# Designing a minibinder against a PepSY domain protein

A phenylalanine stands out among the leucines and valines near the N terminus of our target, a PepSY domain-containing protein from Kallipyga. In the starting model, a 77-residue minibinder gathers side chains around this residue and pairs with the strand that carries it.

Target sequence: MKKLIALFVLVLGLVGCQKPADTPKPAKPDTQTASQAESQTESQAESQAESQADGAMIRLADAIKVFTDKYPGASIEEISFEKEMKGAQYKIDGFDETHEYELIISAKDGSIIKEEAEKDRTSKNKAVDLSLLPKVDELIENALQDAGQDYFLESYSVDYEESGSYNQLDVEVKTKAGKDIEYEYKLETGELVKKDR

Starting binder: SLEDLIREGFRQNGFEKAELQYLGARWVPETNGNVYFYRARAYRSLGSTDPFPFRVRAYEINEPDTLTILIIATRVQ

Modelled complex:
């Protein structure tokens, strides 16, 4: 029987001298989640309406919101995006204390294509640091610039790379002729870890 | 639940109520567990309208016979 120990530490004053901007930084992806719950209720609705009206794909942050709305309190283990002939999709794998979740979300309109919940967590959980997700778009653009104008985004995924102990972004870009390049980035620094032609 | 532990920690430190907002999680290989991030608004009493804002980090520290939940609540401006 595993013993549970809970320790609570209250830190006052020592961090109060931090720059006011530090509050927004750690909450940028979570402020998006929190702001999406409070202030972004209006912003998210307008963003989704604009995307649907213009035919634009929903953004990564929108797909995450669909997941967190459906599974409140769950952590995200992996996020992937694939540009398929039948439509672009987000896949989000997540977990909490009792379940593992999988959600497949249409990138066109945010509708749920497939959902699955399975009891019992595996013995090991790997959560993505959501505060790093704003770097994803920047690094995809860097990959496209490096690859050249004939390359288009095919897929990407974000997960925690256990062996290197960092959050990893994998990007696959392809030409119409089917030539591909795969990029692996460390999200914490933006460092290109590997490029494979 | 983790949120119950966080609220109890605030209560034991003089904040009768805490409103929590989940901000995300990150895997921490050194502890073989996650760290969870929350924003908290903590109230000295149930009737208070003047909350104290905190950032909360809750670490899972997994060892063979022990799970430690280390919760660090840092006051923010």
């Amino acid at each position: 029987m595993k013993k549970l120990i809970a320790l609570f530490v209250l830190v006052l004053g020592l961090v109060g001298c931090q720059k006011p901007a530090d509050t927004p930084k750690p909450a940028k992806p979570d402020t998006q989640t929190a702001s999406q719950a409070e202030s972004q209720t209006e912003s998210q609705a307008e963003s989704q309406a604009e995307s649907q009206a213009d035919g634009a794909m929903i953004r990564l942050a929108d797909a995450i919101k669909v997941f967190t709305d459906k599974y409140p309190g769950a952590s995200i283990e992996e996020i992937s995006f694939e540009k398929e002939m039948k439509g672009a999709q987000y896949k989000i794998d997540g977990f909490d204390e009792t379940h593992e979740y999988e959600l497949i979300i249409s990138a066109k309109d945010g509708s749920i294509i497939k959902e699955e919940a399975e009891k019992d967590r595996t013995s090991k959980n790997k959560a993505v640091d959501l505060s790093l997700l704003p770097k994803v778009d920047e690094l995809i653009e860097n990959a496209l610039q490096d690859a050249g104008q004939d390359y288009f985004l095919e897929s990407y995924s974000v997960d925690y790379e256990e062996s290197g102990s960092y959050n990893q972004l994998d990007v696959e870009v392809k030409t119409k002729a089917g030539k591909d390049i795969e990029y692996e980035y460390k999200l914490e620094t933006g460092e290109l870890v590997k490029k494979d032609r | 639940s983790l949120e119950d532990l966080i609220r109890e920690g605030f209560r034991q430190n003089g904040f009768e109520k805490a409103e929590l907002q989940y901000l995300g999680a990150r895997w921490v290989p050194e502890t073989n567990g996650n760290v969870y991030f929350y924003r908290a608004r903590a109230y000295r009493s149930l009737g208070s309208t003047d909350p104290f804002p905190f950032r909360v980090r809750a670490y899972e520290i997994n060892e063979p016979d022990t799970l430690t939940i280390l919760i660090i609540a840092t006051r923010v401006q």

The binder's fourth strand makes backbone hydrogen bonds along the target from Lys3 to Val11, while binder residues Phe10, Asn13, Ile71 and Ala73 surround the phenylalanine, target Phe8. Every structure and every effect on binding described here is computed, and none is measured. Each mutant is made from the best design so far, called the template, and compared with it.

1. T66W puts a tryptophan in the binder's fourth strand, where Thr66 rests against target Ile5. Computed binding is about the same, and the template stays. The mutant cannot be placed on the target with confidence, so there is no telling what the large ring touches.

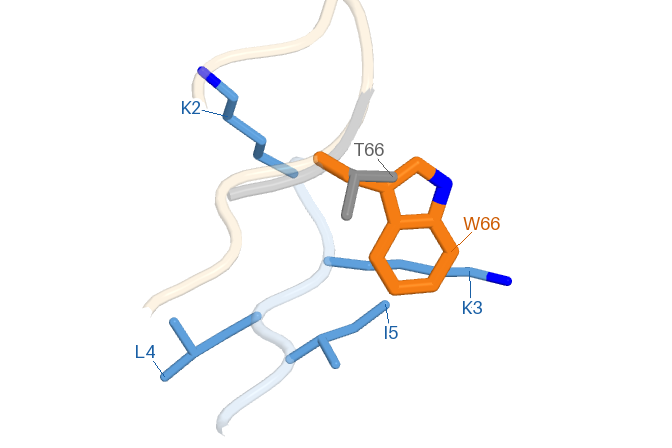
T66W laid onto the template's pose near target Lys2, Lys3, Leu4 and Ile5, with the old side chain in gray, the new one in orange and target residues in blue. Here and below, any dashes link polar atoms that lie close in one sampled model; some don't hold up in repeat predictions, and the text doesn't count them.

2. N34S shortens Asn34, a polar residue in the binder's second strand that has no consistent partner on the target. The mutant comes out level in the prediction and is set aside. Its pose is uncertain, but one reading is that the asparagine has no interaction to lose in this template.

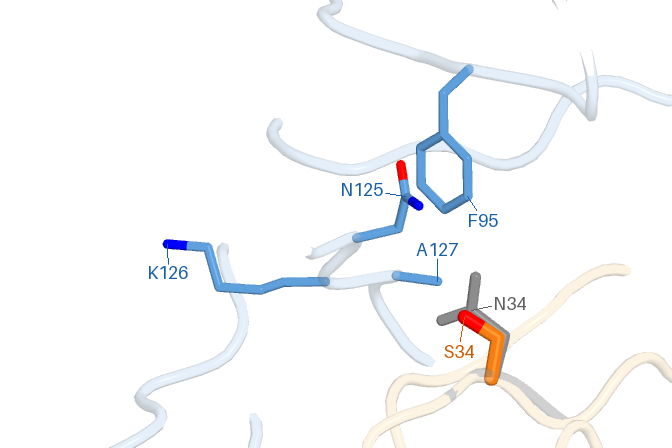
N34S laid onto the template's pose, with target Phe95, Asn125, Lys126 and Ala127.

3. R26N removes a positive charge from the binder's first strand, where Arg26 just grazes target Ala127. Predicted binding is essentially unchanged, so the arginine stays. The mutant docks differently, and Asn26 finds no lasting contact there.

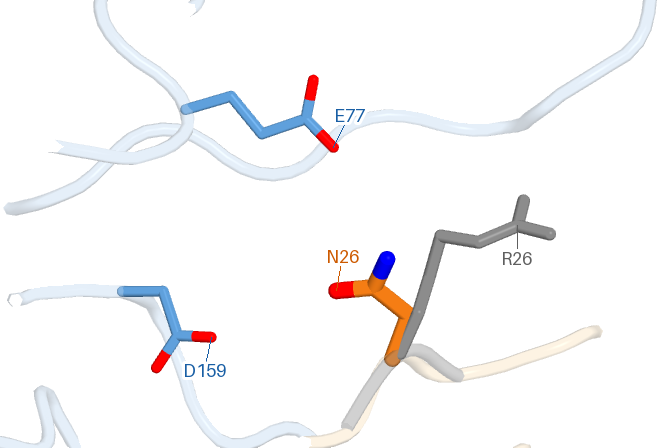
R26N near target Glu77 and Asp159, with the template laid onto the mutant's pose.

4. S1N gives the binder's first residue an amide side chain. The original Ser1 makes no regular contact with the target. This mutant is expected to bind about as well as the template and is not kept. No reliable pose emerges, which leaves the contacts of Asn1 unknown.

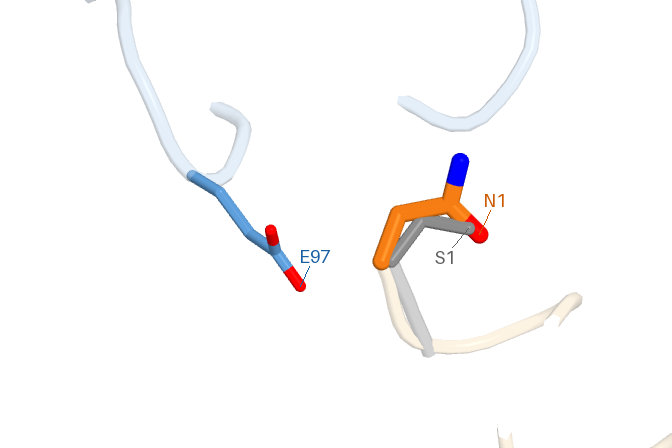
S1N laid onto the template's pose beside target Glu97.

5. A25I adds a branched hydrophobic side chain to the binder's first strand, where Ala25 has no steady hold on the target. The prediction is roughly a tie, and the starting design remains the template. The binder adopts another pose, in which Ile25 only brushes target Gly55, probably burying too little surface to matter.

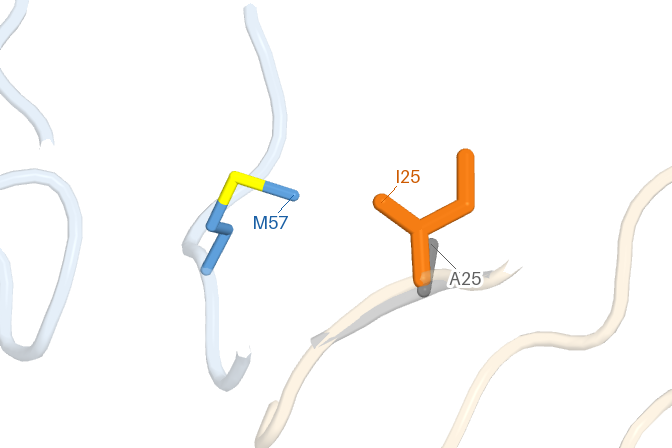
A25I near target Met57, with the template laid onto the mutant's pose.

6. Y22H exchanges Tyr22, a first-strand binder residue without a consistent target contact, for the smaller ring of histidine. The mutant is a far better predicted binder and becomes the template. The pose shifts, with His22 lightly touching target Gly73, Ala74 and Ser75. Elsewhere, binder Asn34 gains a hydrogen bond to the backbone of target Asn125, while binder Leu70 loses its packing against target Leu7. The histidine's own contacts seem too slight for so large a gain. A compact polar ring may instead let this side of the binder settle against the target's loops.

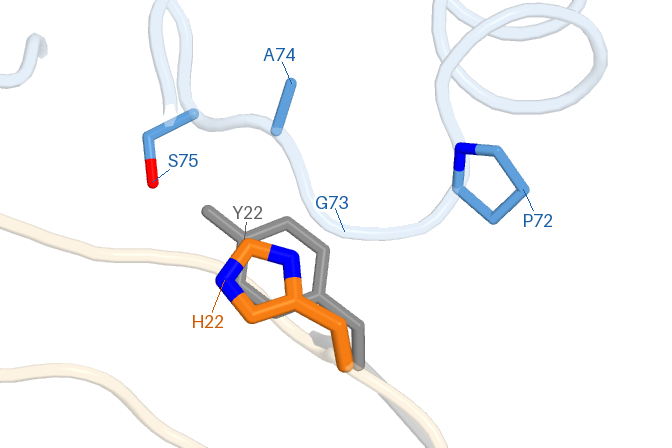
Y22H beside target Pro72, Gly73, Ala74 and Ser75.

7. W27Y changes another aromatic residue in the binder's first strand. In the new template, Trp27 lies against target Lys124, Lys126 and Tyr160, and its backbone hydrogen bonds to that of target Ala127. Computed binding goes down sharply, and the change is dropped. The binder shifts, leaving Tyr27 without a stable contact. The broad indole of tryptophan probably covers the lysines' hydrocarbon stems and the target tyrosine better than a single ring can.

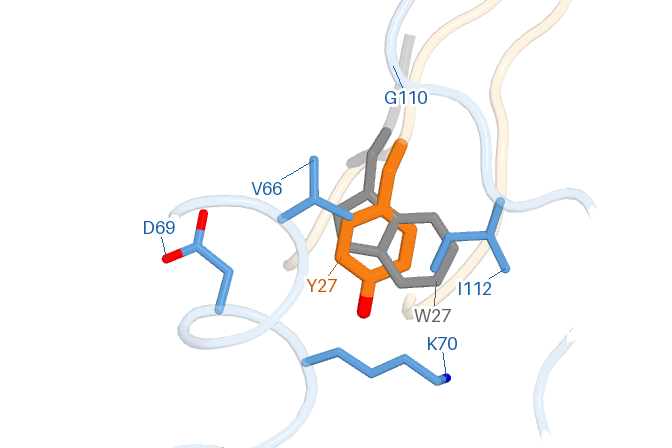
W27Y with target Val66, Asp69, Lys70, Gly110 and Ile112, the template laid onto the mutant's pose.

8. A73I enlarges a residue in the binder's pairing strand. Ala73 sits against target Phe8 and shares backbone hydrogen bonds with target Val9 and Val11. The mutant comes out far behind in the prediction. Ile73 keeps the backbone bonds but leans on target Leu10 in a shifted pose. Binder Phe10 and Asn13 lose target Phe8, and binder Arg75 loses its packing on target Leu12. New contacts, from binder Gln12 to target Phe8 and binder Thr68 to target Leu7, do not make up the difference. Alanine's small size likely leaves the room that the phenylalanine needs to nestle against the binder's helix.

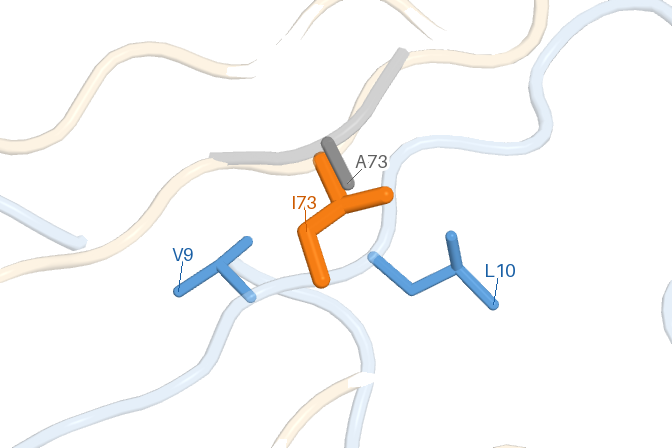
A73I with target Val9 and Leu10, the template laid onto the mutant's pose.

9. D65E lengthens an acidic side chain by one methylene in the loop before the binder's fourth strand. There, Asp65 makes a backbone hydrogen bond with target Lys3. The mutant is expected to be a stronger binder, so the template now carries Y22H+D65E. Glu65 keeps the same bond, and nearby binder Thr68 gains packing against target Leu7. Glutamate generally suits an extended backbone better than aspartate does, which may help the strands align, although the contacts at position 65 do not themselves explain the gain.

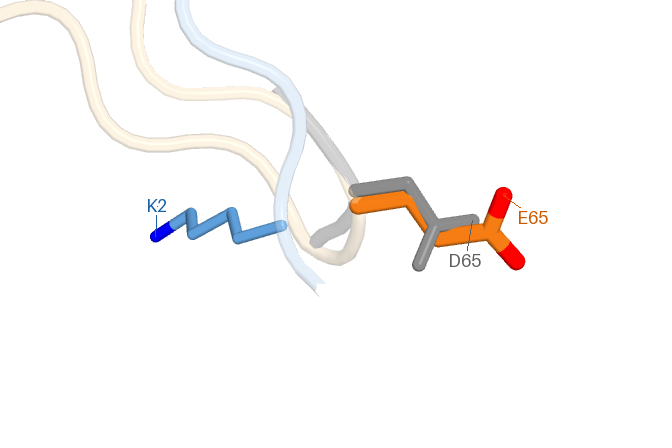
D65E beside target Lys2.

10. R39F trades a charge for an aromatic ring in the binder's second strand, where Arg39 has no regular target partner. Computed binding holds about level, and the template is unchanged. Phe39 finds no partner either, suggesting that this position contributes little to the interface.

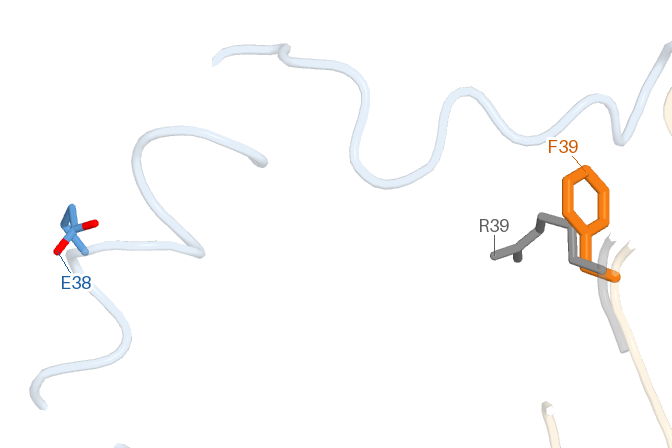
R39F with target Glu38.

11. I6F places an aromatic ring in the binder's helix, where Ile6 makes only glancing contact with target Phe8. The result is a much poorer predicted binder. It takes a different pose, and Phe6 still does no more than graze target Phe8. Neighboring rings can stack well when they have room, but here the added bulk may disturb the fit of the helix.

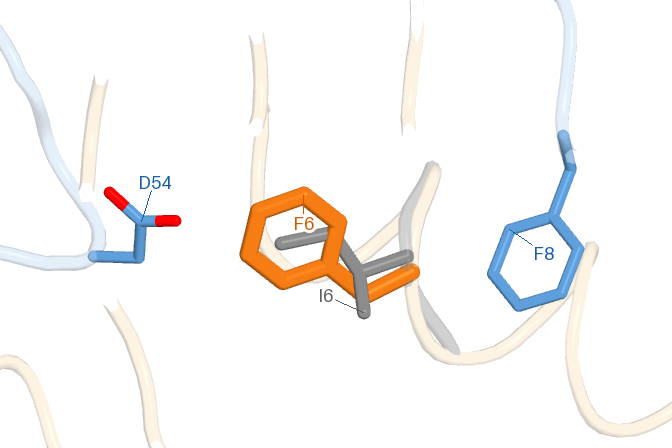
I6F with target Phe8 and Asp54, the template laid onto the mutant's pose.

12. E60R reverses a charge in the binder's third strand, where Glu60 forms a salt bridge with target Lys124. Predicted binding falls steeply. Arg60 has no lasting contact in the shifted pose, binder Trp27 comes away from target Lys124, and binder Thr68 leaves target Leu7. Arginine would tend to repel the lysine that glutamate attracts. The salt bridge may also hold that lysine in place for the tryptophan.

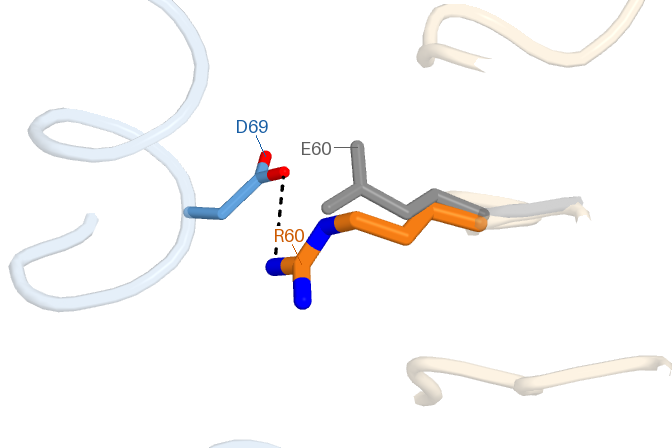
E60R near target Asp69, with the template laid onto the mutant's pose.

13. W27Y returns, this time on the template containing Glu65. Binder Trp27 still lies against target Lys124, Lys126 and Tyr160, with a backbone bond to target Ala127. The mutant is expected to be a weaker binder, though the penalty is smaller than before. Tyr27 preserves the backbone bond and the packing on Lys126 and Tyr160, but no longer packs against Lys124. Both results fit the idea that tyrosine is too small to do all of tryptophan's work.

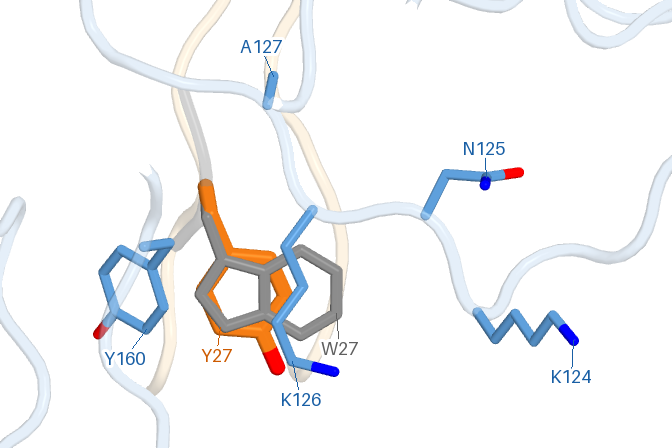
W27Y among target Lys124, Asn125, Lys126, Ala127 and Tyr160.

14. P29M puts a flexible methionine in a binder loop, where Pro29 lightly touches target Tyr160 and Ser165. The prediction places this mutant far behind the template. The pose shifts, and Met29 makes no consistent contact. Binder Leu70 regains target Leu7, but binder Leu2, His22 and Arg26 lose their respective contacts with target Glu97, Gly73 and Asp129. Since proline touches so little, its value probably lies in restricting the shape of the loop just after Trp27.

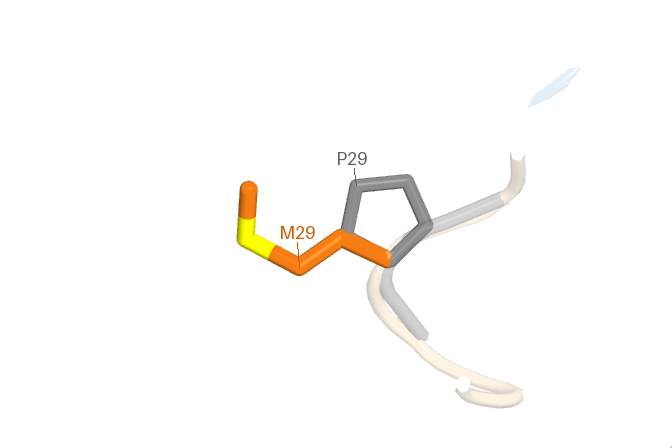
P29M with the template laid onto the mutant's pose and no target residue close enough to draw.

15. S1A removes the hydroxyl from binder Ser1, which in this template just reaches target Glu97. Computed binding drops a long way. Ala1 packs against Glu97, and the pose shifts. A polar side chain might be preferable beside this carboxylate, which would fit the neutral result for S1N on the starting template, but the contacts do not explain a loss this large.

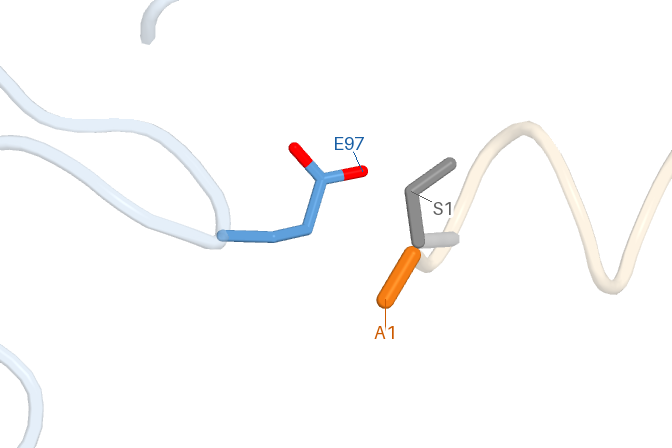
S1A beside target Glu97.

16. N34S is tried again, now that binder Asn34 hydrogen bonds to the backbone of target Asn125 and Ala127. The mutant is a far poorer predicted binder. Ser34 holds neither bond, and as the pose shifts, binder Leu2, His22 and Arg26 lose their contacts with target Glu97, Gly73 and Asp129. Serine is probably too short to replace the amide. The same change is neutral in the starting design, where these bonds are absent, so a position's tolerance can depend on the template.

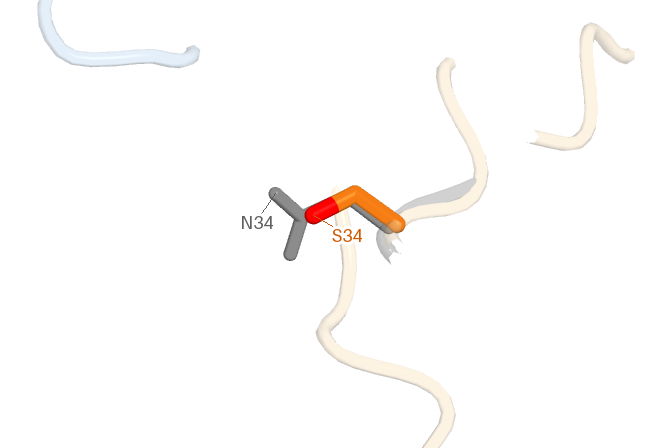
N34S with the template laid onto the mutant's pose and no target residue within drawing range.

17. W27F substitutes a plain phenyl ring for binder Trp27, which contacts target Lys124, Lys126 and Tyr160 and pairs with the backbone of target Ala127. This is expected to be a much weaker binder. Phe27 has no steady partner in the shifted pose, and binder Leu2, His22 and Arg26 again lose target Glu97, Gly73 and Asp129. Together with the tyrosine mutants, this suggests that the site needs the size and shape of indole as well as its aromatic character.

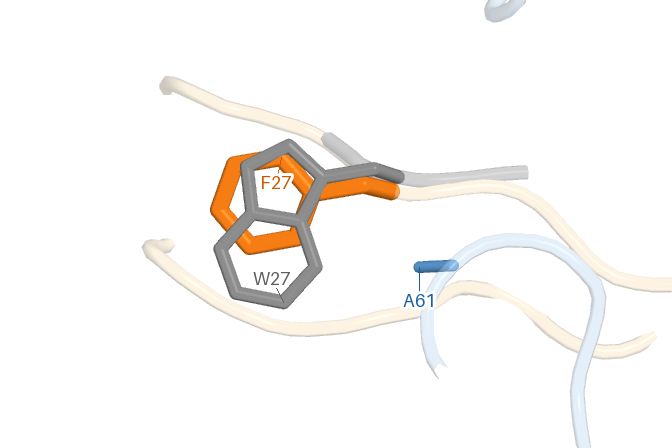
W27F near target Ala61, with the template laid onto the mutant's pose.

18. R55M replaces Arg55 in the binder's third strand with an uncharged side chain. The arginine has no consistent contact with the target. Computed binding goes down by a wide margin. The binder docks in a different pose, with Met55 against target Glu141. No direct contact is lost at this position, so the cause is unclear, though the arginine may support the binder's own structure or charge balance.

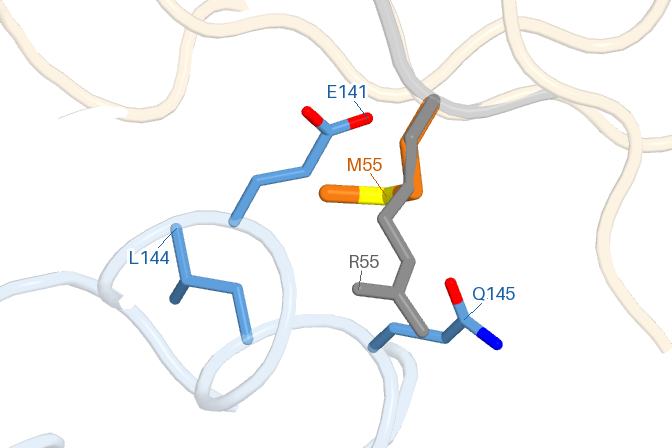
R55M with target Glu141, Leu144 and Gln145, the template laid onto the mutant's pose.

The best design overall is Y22H+D65E. It is a far better predicted binder than the starting design, and its interface is modelled with confidence.

Final binder: SLEDLIREGFRQNGFEKAELQHLGARWVPETNGNVYFYRARAYRSLGSTDPFPFRVRAYEINEPETLTILIIATRVQ

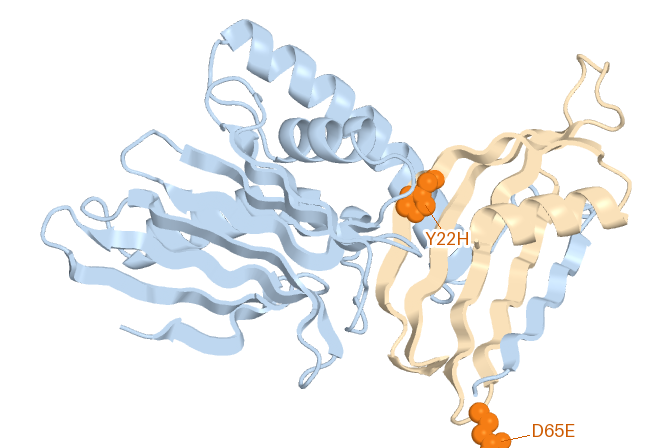
The whole final complex, with the target in pale blue, the binder in pale orange and the side chains changed by Y22H+D65E as orange spheres.

What does this target want from a binder? The predictions favor a strand that pairs with target Lys3 through Val11, here using the backbones of binder Glu65, Leu67, Ile69, Ile71, Ala73 and Arg75. Largely hydrophobic side chains cover this stretch: binder Leu5 meets target Ala6, binder Phe10 and Ile71 meet target Phe8, and binder Phe54 meets target Leu10 and Leu12. Glutamate is preferred to aspartate at binder position 65. Near target Phe8, the predictions favor keeping binder Ala73 and Ile6 and avoiding extra bulk.

They also favor a second grip, on the target loop from Lys124 to Asp129 and on nearby Tyr160. On the binder, this calls for tryptophan's broad ring at 27, a negative charge at 60 for target Lys124, and an asparagine at 34 to reach the loop's backbone. Histidine is much preferred to tyrosine at 22, next to target Gly73. The changes to avoid are a smaller ring at 27, a positive charge at 60 and a shorter side chain at 34. Binder Pro29, Ser1 and Arg55 are also worth keeping, since replacing them can cost a great deal of predicted binding even though they touch the target little or not at all.